Antibody Fv design against a Bradyrhizobium DUF768 domain-containing protein

Target, the DUF768 protein or a domain of it (residues written without a prefix): MPTTTREYINFWVENSVHAAEQYGMPGASQSVDVLVDRLAEGAKTQNIPREALEKAVGDLKQYIEGKLATANRIEQDRRK

Starting Fv (heavy chain H: and light chain L:, each numbered sequentially): VH: EVQLVQSGAEVKKPGASVKVSCKASGYTFTDYSISWVRQAPGQRLEWMGYILPQFGWYKYNEKFTGRVTITRDTSASTAYMELSSLRSEDTAVYYCARDPHKLNFLLLIVLGYWGQGTLVTVSS VL: DIQMTQSPSSLSASVGDRVTITCRASQDIYNFLNWYQQKPGKAPKLLLYYASYLQSGVPSRFSGSGSGTDYTLTISSLQPEDFATYFCQQDYLTSATFGGGTKVEIK

The predicted pose of the binder on its target:
Amino acid sequence: MPTTTREYINFWVENSVHAAEQYGMPGASQSVDVLVDRLAEGAKTQNIPREALEKAVGDLKQYIEGKLATANRIEQDRRK
Amino acid sequence: EVQLVQSGAEVKKPGASVKVSCKASGYTFTDYSISWVRQAPGQRLEWMGYILPQFGWYKYNEKFTGRVTITRDTSASTAYMELSSLRSEDTAVYYCARDPHKLNFLLLIVLGYWGQGTLVTVSS
Amino acid sequence: DIQMTQSPSSLSASVGDRVTITCRASQDIYNFLNWYQQKPGKAPKLLLYYASYLQSGVPSRFSGSGSGTDYTLTISSLQPEDFATYFCQQDYLTSATFGGGTKVEIK
Repeated sequence: MPTTTREYINFWVENSVHAAEQYGMPGASQSVDVLVDRLAEGAKTQNIPREALEKAVGDLKQYIEGKLATANRIEQDRRK
Repeated sequence: EVQLVQSGAEVKKPGASVKVSCKASGYTFTDYSISWVRQAPGQRLEWMGYILPQFGWYKYNEKFTGRVTITRDTSASTAYMELSSLRSEDTAVYYCARDPHKLNFLLLIVLGYWGQGTLVTVSS
Repeated sequence: DIQMTQSPSSLSASVGDRVTITCRASQDIYNFLNWYQQKPGKAPKLLLYYASYLQSGVPSRFSGSGSGTDYTLTISSLQPEDFATYFCQQDYLTSATFGGGTKVEIK
């Protein structure tokens, strides 16, 4: 079991935030707001309140935007 | 080949508990979520909860909170669902089902591979 | 909980017909919707996930569409093996919930 809020966030992002062009991966096709809502809802079921998420990584929307942008850039570079 | 093999049918009295097992094979057990779903005669399917076997993270349908416990034994590649304080309306076929996708929190309850079902009968 | 309403509850159609089944959610579910087929005495079989993505091994005559609260399963040319009950299921934020089902009878 992940023992820290950061471990939860890292595991969630690694498994859920994907490039827009990756077939069958809805994370890339969803708005950042939906991604943030799903991250926070899943954290709540593991007794991690939203405040703890934000203490760990700052503004969640900005954080997820960055992760999505990075995933998209990496996928574009791979297809060259 | 992915297989989920469930334990056999059970007959229980009201007030008892039942524990159904779901043995997985043909894949890496810890990489995929497993849900439990039931279907009473003539009724719609009803999701009971899931488990993420790698960490033992779980979520239960609030309808069953306090009565359902979902667990796993990673060394045996087996998930379990236990339902306590049984009532006649708990008579149903109980299924385990695996997500077809390697862990993705946006697709956790996509039920791609199903066990054969376990009939649990609760008779007065 | 997010309630799922399917229509129709049953229908009769001939082999070769185009069949359309609809599912309505009580709130936006952002395409987090799956479709299943179930034959009597058997476990359900996943047909589509995330509204429109075809599960591996499912014939291409099955397709899904929709967004927001309204989703549609279409069978482009009904086959004899498609006699079954079809269910939608949402997985957005809370407990997953299933629709009441649509029984397809071939005449």

All structures were computed, and each change was judged by how a prediction model scored the interface, with nothing measured.

The first candidate made three changes in CDR-H3, H:D99G, H:P100G and H:L107F, and was inferior by the score to the starting design. H:L107 had rested against target P26, while the other two positions had no consistent contact. The candidate could not be placed on the target with confidence. Adjacent glycines may have made the loop too flexible, but the start remained the reference without any one change being shown responsible.

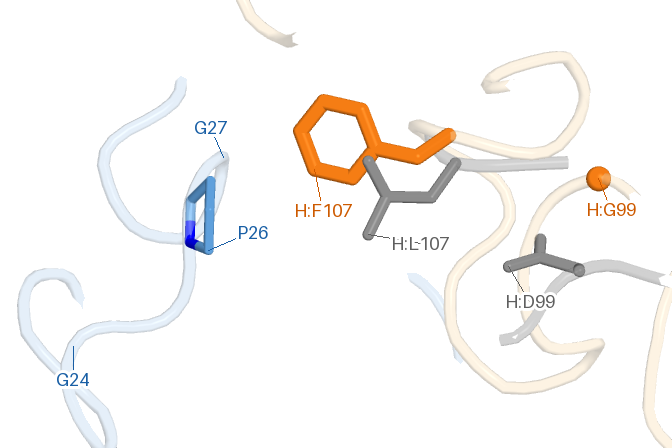
H:L107F and H:D99G near target G24, P26 and G27, with old side chains in gray, new ones in orange and target residues in blue. Dashes in these pictures mark polar contacts in a single prediction; the text goes by what most predictions agree on, which may be fewer bonds.

Pairing H:N104V in CDR-H3 with L:T91 in CDR-L3, the change L:D91T, was predicted to be helpful. The asparagine had brushed N15, S16, H18, M25 and P26, whereas valine grazed only N15. Position L:91 lost its backbone hydrogen bond to R38, and H:L106 left W12. Elsewhere, H:W57 gained a hydrogen bond to T3 and L:Y53 met P26. The benefit may have come from this resettling, since neither new side chain gained contacts. This became the reference.

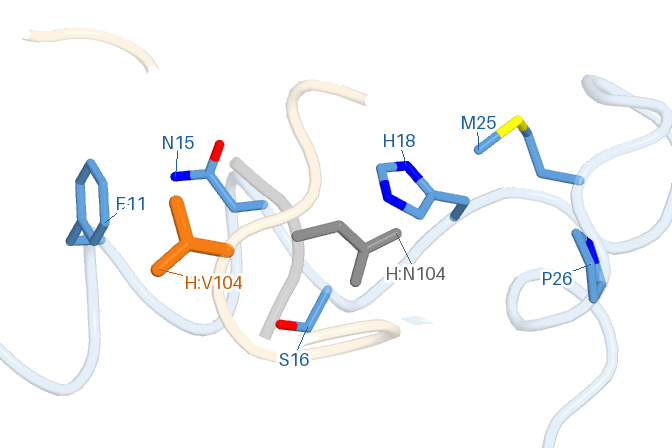
H:N104V with target F11, N15, S16, H18, M25 and P26.

H:F55S in CDR-H2, together with L:T91G, was predicted to be very harmful. H:F55 had lain against F11, and L:T91 had no stable partner. No reliable binding pose emerged. Serine is small and polar, so it probably could not cover the target's aromatic ring, though the glycine may also have loosened CDR-L3.

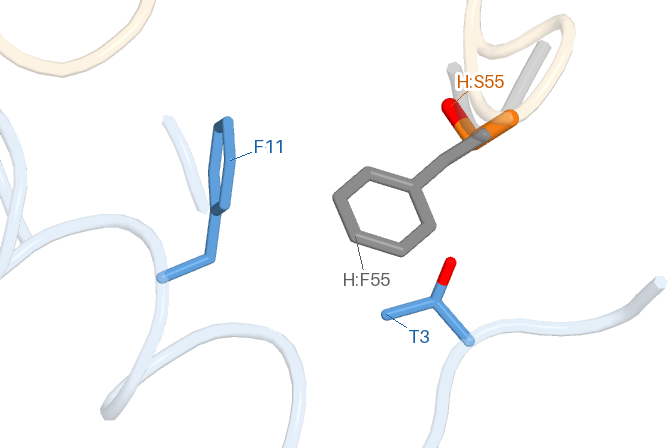
H:F55S, overlaid on the reference pose, with target T3 and F11.

The combination of H:F55L and H:L107F was predicted to be harmless, scoring about level with the reference. Leucine kept the contact with F11, suggesting that position H:55 did not need a ring. H:L107 had only skimmed R38, but phenylalanine settled against Y8, W12 and G42. H:V104 gained a backbone hydrogen bond to H18, while H:F105 met S16 and bonded backbone to backbone with N15. These additions brought no clear advantage, and the changes were not kept.

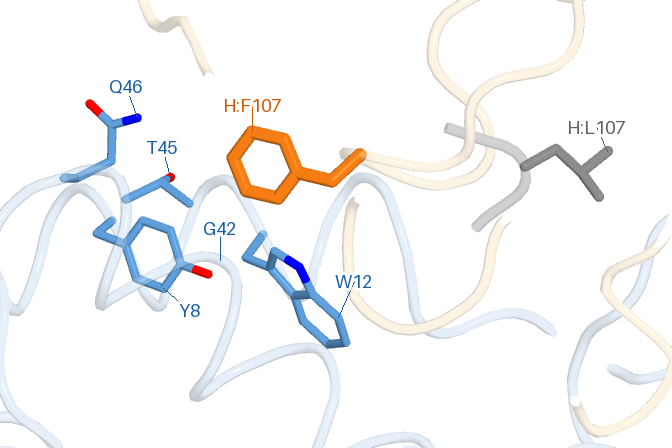
H:L107F with target Y8, W12, G42, T45 and Q46, the reference binder overlaid on the new pose.

With H:F55T and the CDR-L3 change L:Y92R, the design was far inferior by the score. H:F55 had covered F11, and L:Y92 had hydrogen-bonded to D37 while lying against R38. The model found no convincing arrangement for the candidate. Threonine offers F11 little nonpolar surface, and an arginine beside R38 could be repelled despite the nearby D37. Either might explain the loss.

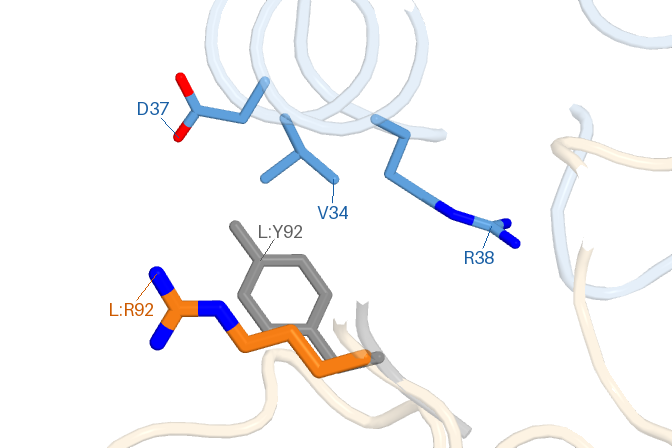
L:Y92R, overlaid on the reference pose, with target V34, D37 and R38.

Two CDR-H2 changes, H:F55I and H:W57F, were together predicted to be harmful. Isoleucine held F11 and added P2. Tryptophan had spanned T3, Y8, F11 and Q46, with a hydrogen bond to T3; phenylalanine touched P2, Y8 and Q46 but lost T3 and F11. New contacts from H:Y58 to M1 and Q46, and from H:L106 to W12, did not compensate. The smaller ring, which lacks the indole NH, was a plausible cause.

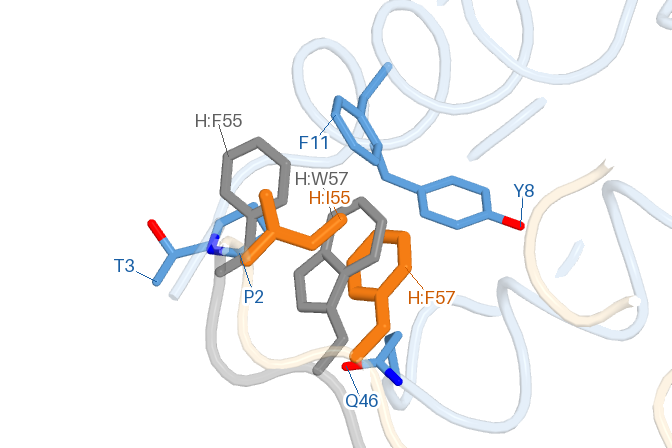
H:W57F and H:F55I with target P2, T3, Y8, F11 and Q46.

H:H101F in CDR-H3 plus L:Y92G fell far below the reference by the score. The histidine had no regular target contact, whereas the tyrosine had engaged D37 and R38. The resulting pose was too uncertain to interpret. Glycine removes both the ring and the hydroxyl, making it the likelier culprit, although an effect of H:H101F on loop shape could not be excluded.

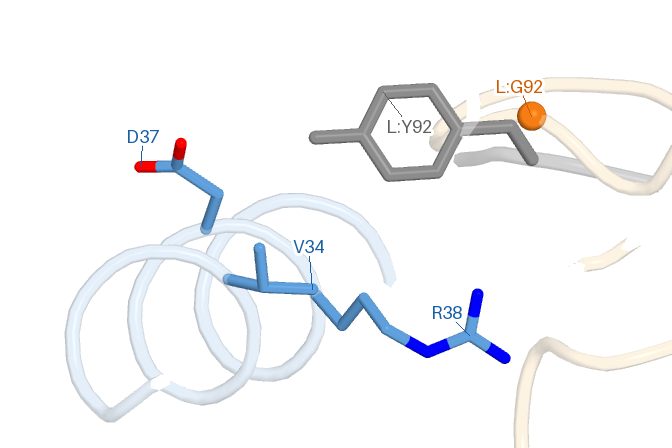
L:Y92G with target V34, D37 and R38.

The next candidate carried H:Y50F in CDR-H2, H:F105I in CDR-H3 and L:Y50T in CDR-L2, and proved inferior by the score. Position H:50 lost its faint contact with T45 and Q46. H:F105 had rested on F11, but isoleucine only grazed N15 and G24. At L:50, threonine traded the tyrosine's contacts with P26 and G27 for M25 and a hydrogen bond to the P26 backbone. L:F32 moved from Q30 to A28, and H:W57 lost its bond to T3. Removing two rings from the interface may have let the binder shift.

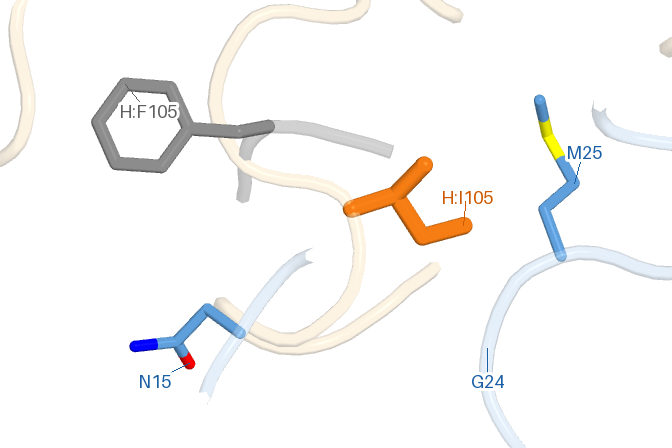
H:F105I with target N15, G24 and M25, the reference binder overlaid on the new pose.

Within CDR-H3, H:K102Y, H:L103N and H:L107F were jointly predicted to be neutral. Neither lysine nor tyrosine at H:102 held the target. Position H:103 exchanged M25 for N15, H:F107 reached Y8 and W12 instead of skimming R38, and H:L106 regained W12. Phenylalanine again found the target's aromatic residues without a net gain, so the reference stood.

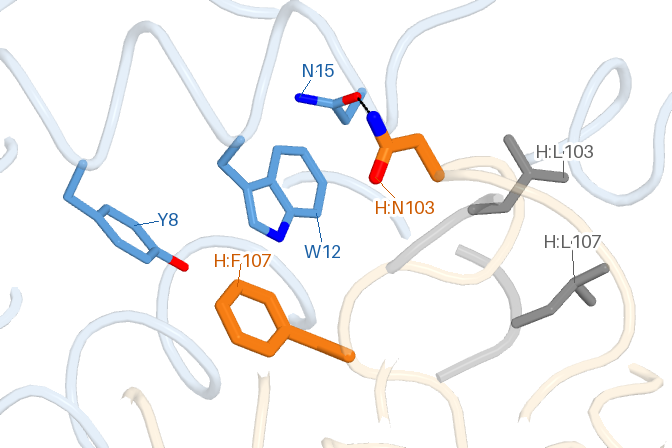
H:L107F and H:L103N with target Y8, W12 and N15, the reference binder overlaid on the new pose.

Another CDR-H3 set, H:L103G, H:F105Q and H:L108W, was predicted to do harm. Leucine and phenylalanine had rested on M25 and F11, respectively; glycine merely brushed F11, and glutamine N15 and H18. Tryptophan at H:108 added only a glancing contact with P26 to the existing one with R38. H:L106 lost its backbone hydrogen bond to R38, though H:Y58 gained one to Q46. The loop apparently gave up nonpolar packing that the added bulk did not replace.

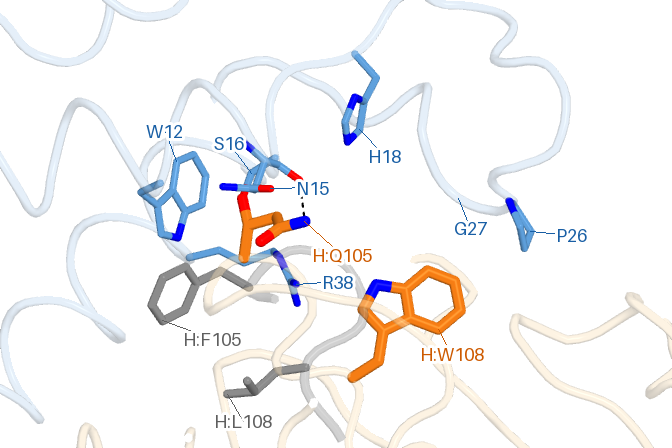
H:F105Q and H:L108W with target W12, N15, S16, H18, P26, G27 and R38.

H:S33M in CDR-H1, H:W57F and H:V110L in CDR-H3 gave a candidate inferior by the score. Positions H:33 and H:110 had no lasting target contact before or after. Phenylalanine at H:57 retained F11 and Q46 but lost Y8 and T3, including the hydrogen bond. This again pointed toward tryptophan, although the other changes could have acted indirectly.

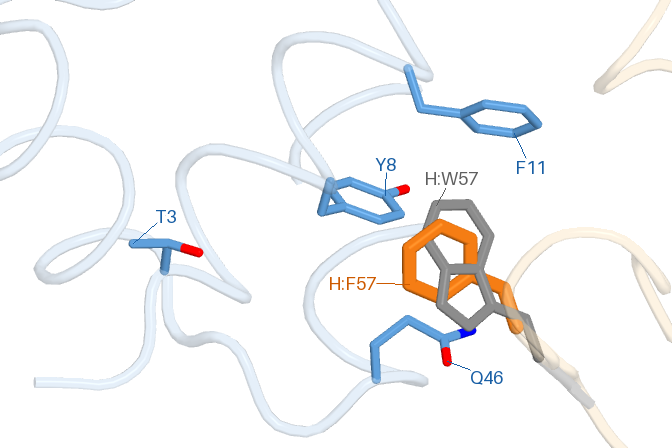
H:W57F with target T3, Y8, F11 and Q46.

For H:L107E with L:Y50F, the predicted effect was severely harmful. H:L107 had lightly touched R38, and L:Y50 had lain over P26 and G27. The candidate had no dependable pose. Glutamate might seem a partner for R38, but this position could also face Y8 and W12, where burying a charge would be costly. The missing tyrosine hydroxyl may have contributed too.

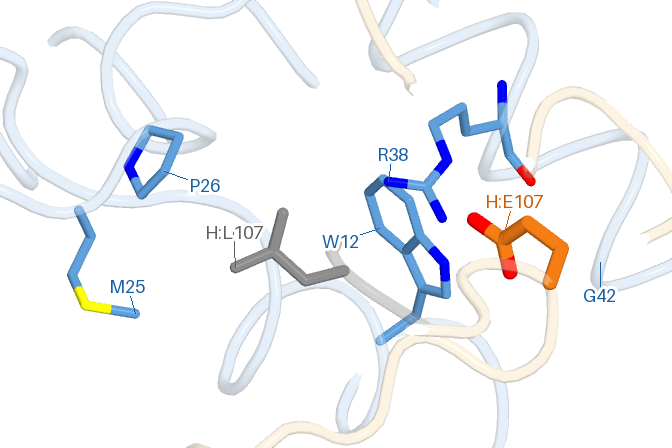
H:L107E, overlaid on the reference pose, with target W12, M25, P26, R38 and G42.

Combining H:F55L, H:K102Y and H:L103N produced a design superior by the score. Leucine preserved the F11 contact. Tyrosine at H:102 lay against F11 and N15, where lysine had engaged nothing, and H:103 swapped its M25 contact for a backbone hydrogen bond to H18. H:L106 also recovered W12. Each change had appeared in a neutral candidate, so the benefit seemed to depend on the combination. All three were carried into the new reference.

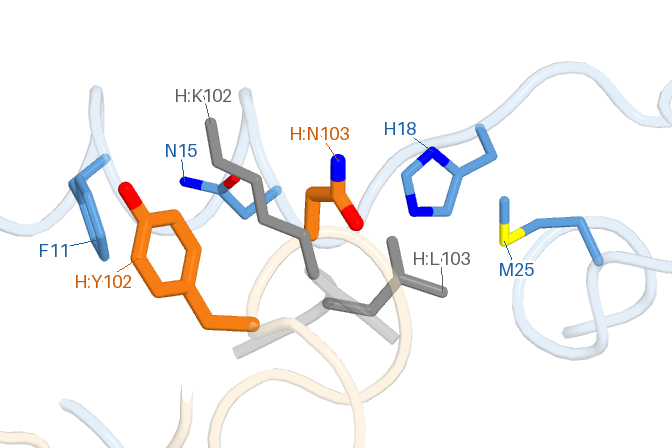
H:L103N and H:K102Y with target F11, N15, H18 and M25.

H:Y102T and H:N103L, with L:T94S in CDR-L3, were predicted to be strongly harmful. Threonine lost the tyrosine's hold on F11 and N15, and leucine only brushed N15 in place of the bond to H18. Position L:94 slipped from T45 to a slight contact with G42. H:V104 did meet H18, but the loop had probably lost useful support along this helix.

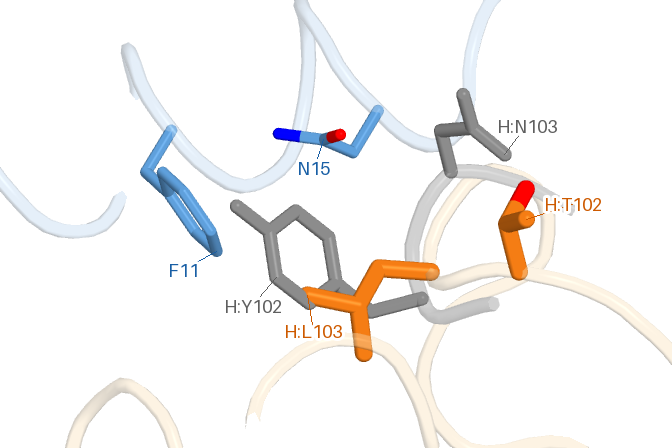
H:N103L and H:Y102T with target F11 and N15.

A candidate with H:L55I, H:W57F and the CDR-L3 change L:L93R came out far inferior by the score. The original residues had covered F11 from H:55, T3, Y8, F11 and Q46 from H:57, and D37 and E41 from L:93. No trustworthy pose remained. Arginine could in principle pair with those acids, but any such benefit failed to rescue a design that again lacked the tryptophan.

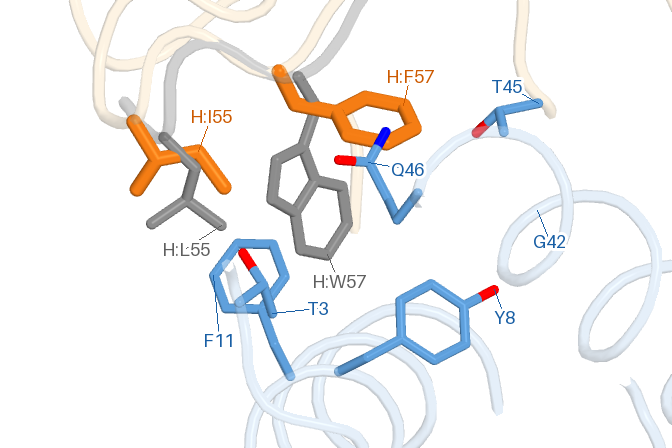
H:W57F and H:L55I, overlaid on the reference pose, with target T3, Y8, F11, G42, T45 and Q46.

H:D99G, H:L107F and the reversion L:T91D were predicted to be helpful as a set. Position H:99 stayed clear of the target. Phenylalanine extended the leucine's G42 contact to Y8 and W12, and L:D91 restored the backbone hydrogen bond to R38. H:V104 gained a backbone bond to H18 and H:F105 reached W12 and S16, while H:L108 left R38. Since H:L107F had earlier appeared in neutral and inferior candidates, its value probably depended on its surroundings. This became the reference.

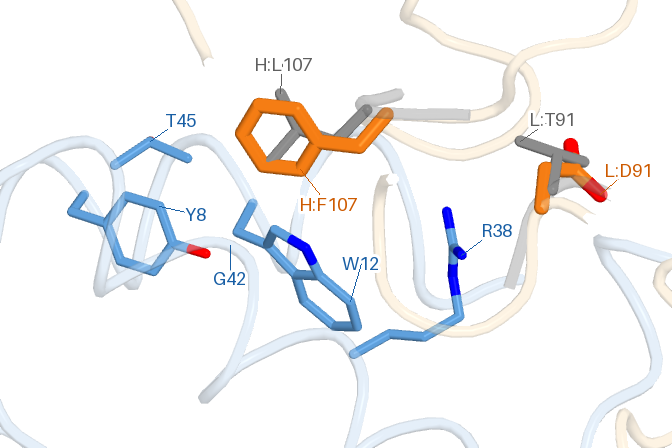
H:L107F and L:T91D with target Y8, W12, R38, G42 and T45.

H:V104I, joined by L:F32L in CDR-L1 and L:Y50L, was far inferior by the score. Isoleucine kept the H18 bond and added M25. Leucine at L:32, however, only skimmed Q30, V34 and R38, which the ring had packed against. Leucine at L:50 touched G27 but lost P26 and Q30, including the hydrogen bond to Q30. H:F105, H:F107 and L:Y92 also lost packing against G27, Y8 and R38, respectively. Removing the light-chain rings was the likeliest cause.

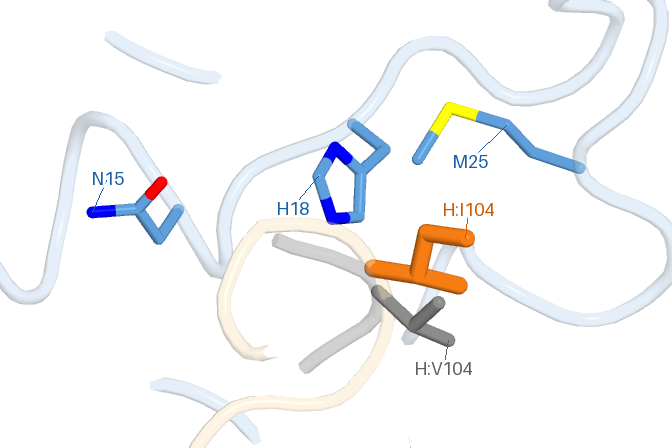
H:V104I with target N15, H18 and M25.

The best design carried H:F55L, H:D99G, H:K102Y, H:L103N, H:N104V and H:L107F, with the light chain back at its starting sequence. It was far superior to the start by the score, and its predicted interface was moderately confident.

Final Fv: VH: EVQLVQSGAEVKKPGASVKVSCKASGYTFTDYSISWVRQAPGQRLEWMGYILPQLGWYKYNEKFTGRVTITRDTSASTAYMELSSLRSEDTAVYYCARGPHYNVFLFLIVLGYWGQGTLVTVSS VL: DIQMTQSPSSLSASVGDRVTITCRASQDIYNFLNWYQQKPGKAPKLLLYYASYLQSGVPSRFSGSGSGTDYTLTISSLQPEDFATYFCQQDYLTSATFGGGTKVEIK

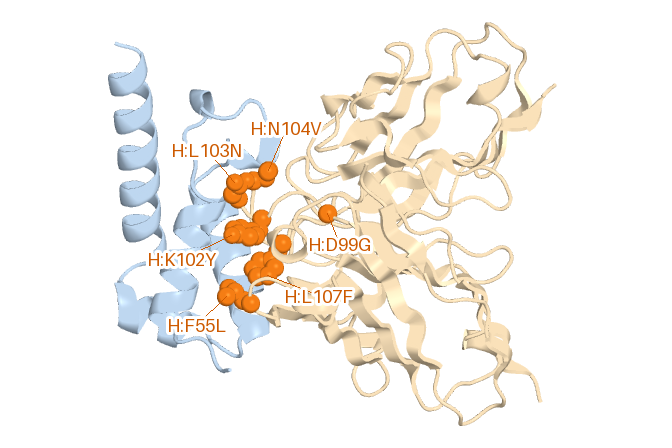
The final complex, with the target in pale blue, the binder in pale orange and side chains that differ from the start as orange spheres.

The predictions favored broad nonpolar coverage of the target's Y8, F11 and W12, though changes were always tested in groups and individual preferences remained inferences. That meant tryptophan at H:57, which also bonded to T3 and Q46, leucine or phenylalanine at H:55, and tyrosine at H:102. H:F105, H:L106 and H:F107 gathered around W12, with backbone hydrogen bonds linking H:N103 and H:V104 to H18, and H:L106 to S16 and R38.

Across P26, Q30, V34 and R38, the favored designs kept the aromatic L:F32, L:Y50 and L:Y92, with the tyrosines hydrogen-bonding to Q30 and D37. L:D91 made a backbone bond to R38, and H:K59, never varied, formed a salt bridge with E41. The predictions argued against small polar residues at H:55, phenylalanine at H:57, loss of the rings at H:102, H:105, L:32, L:50 or L:92, and new charges at H:107, L:92 or L:93.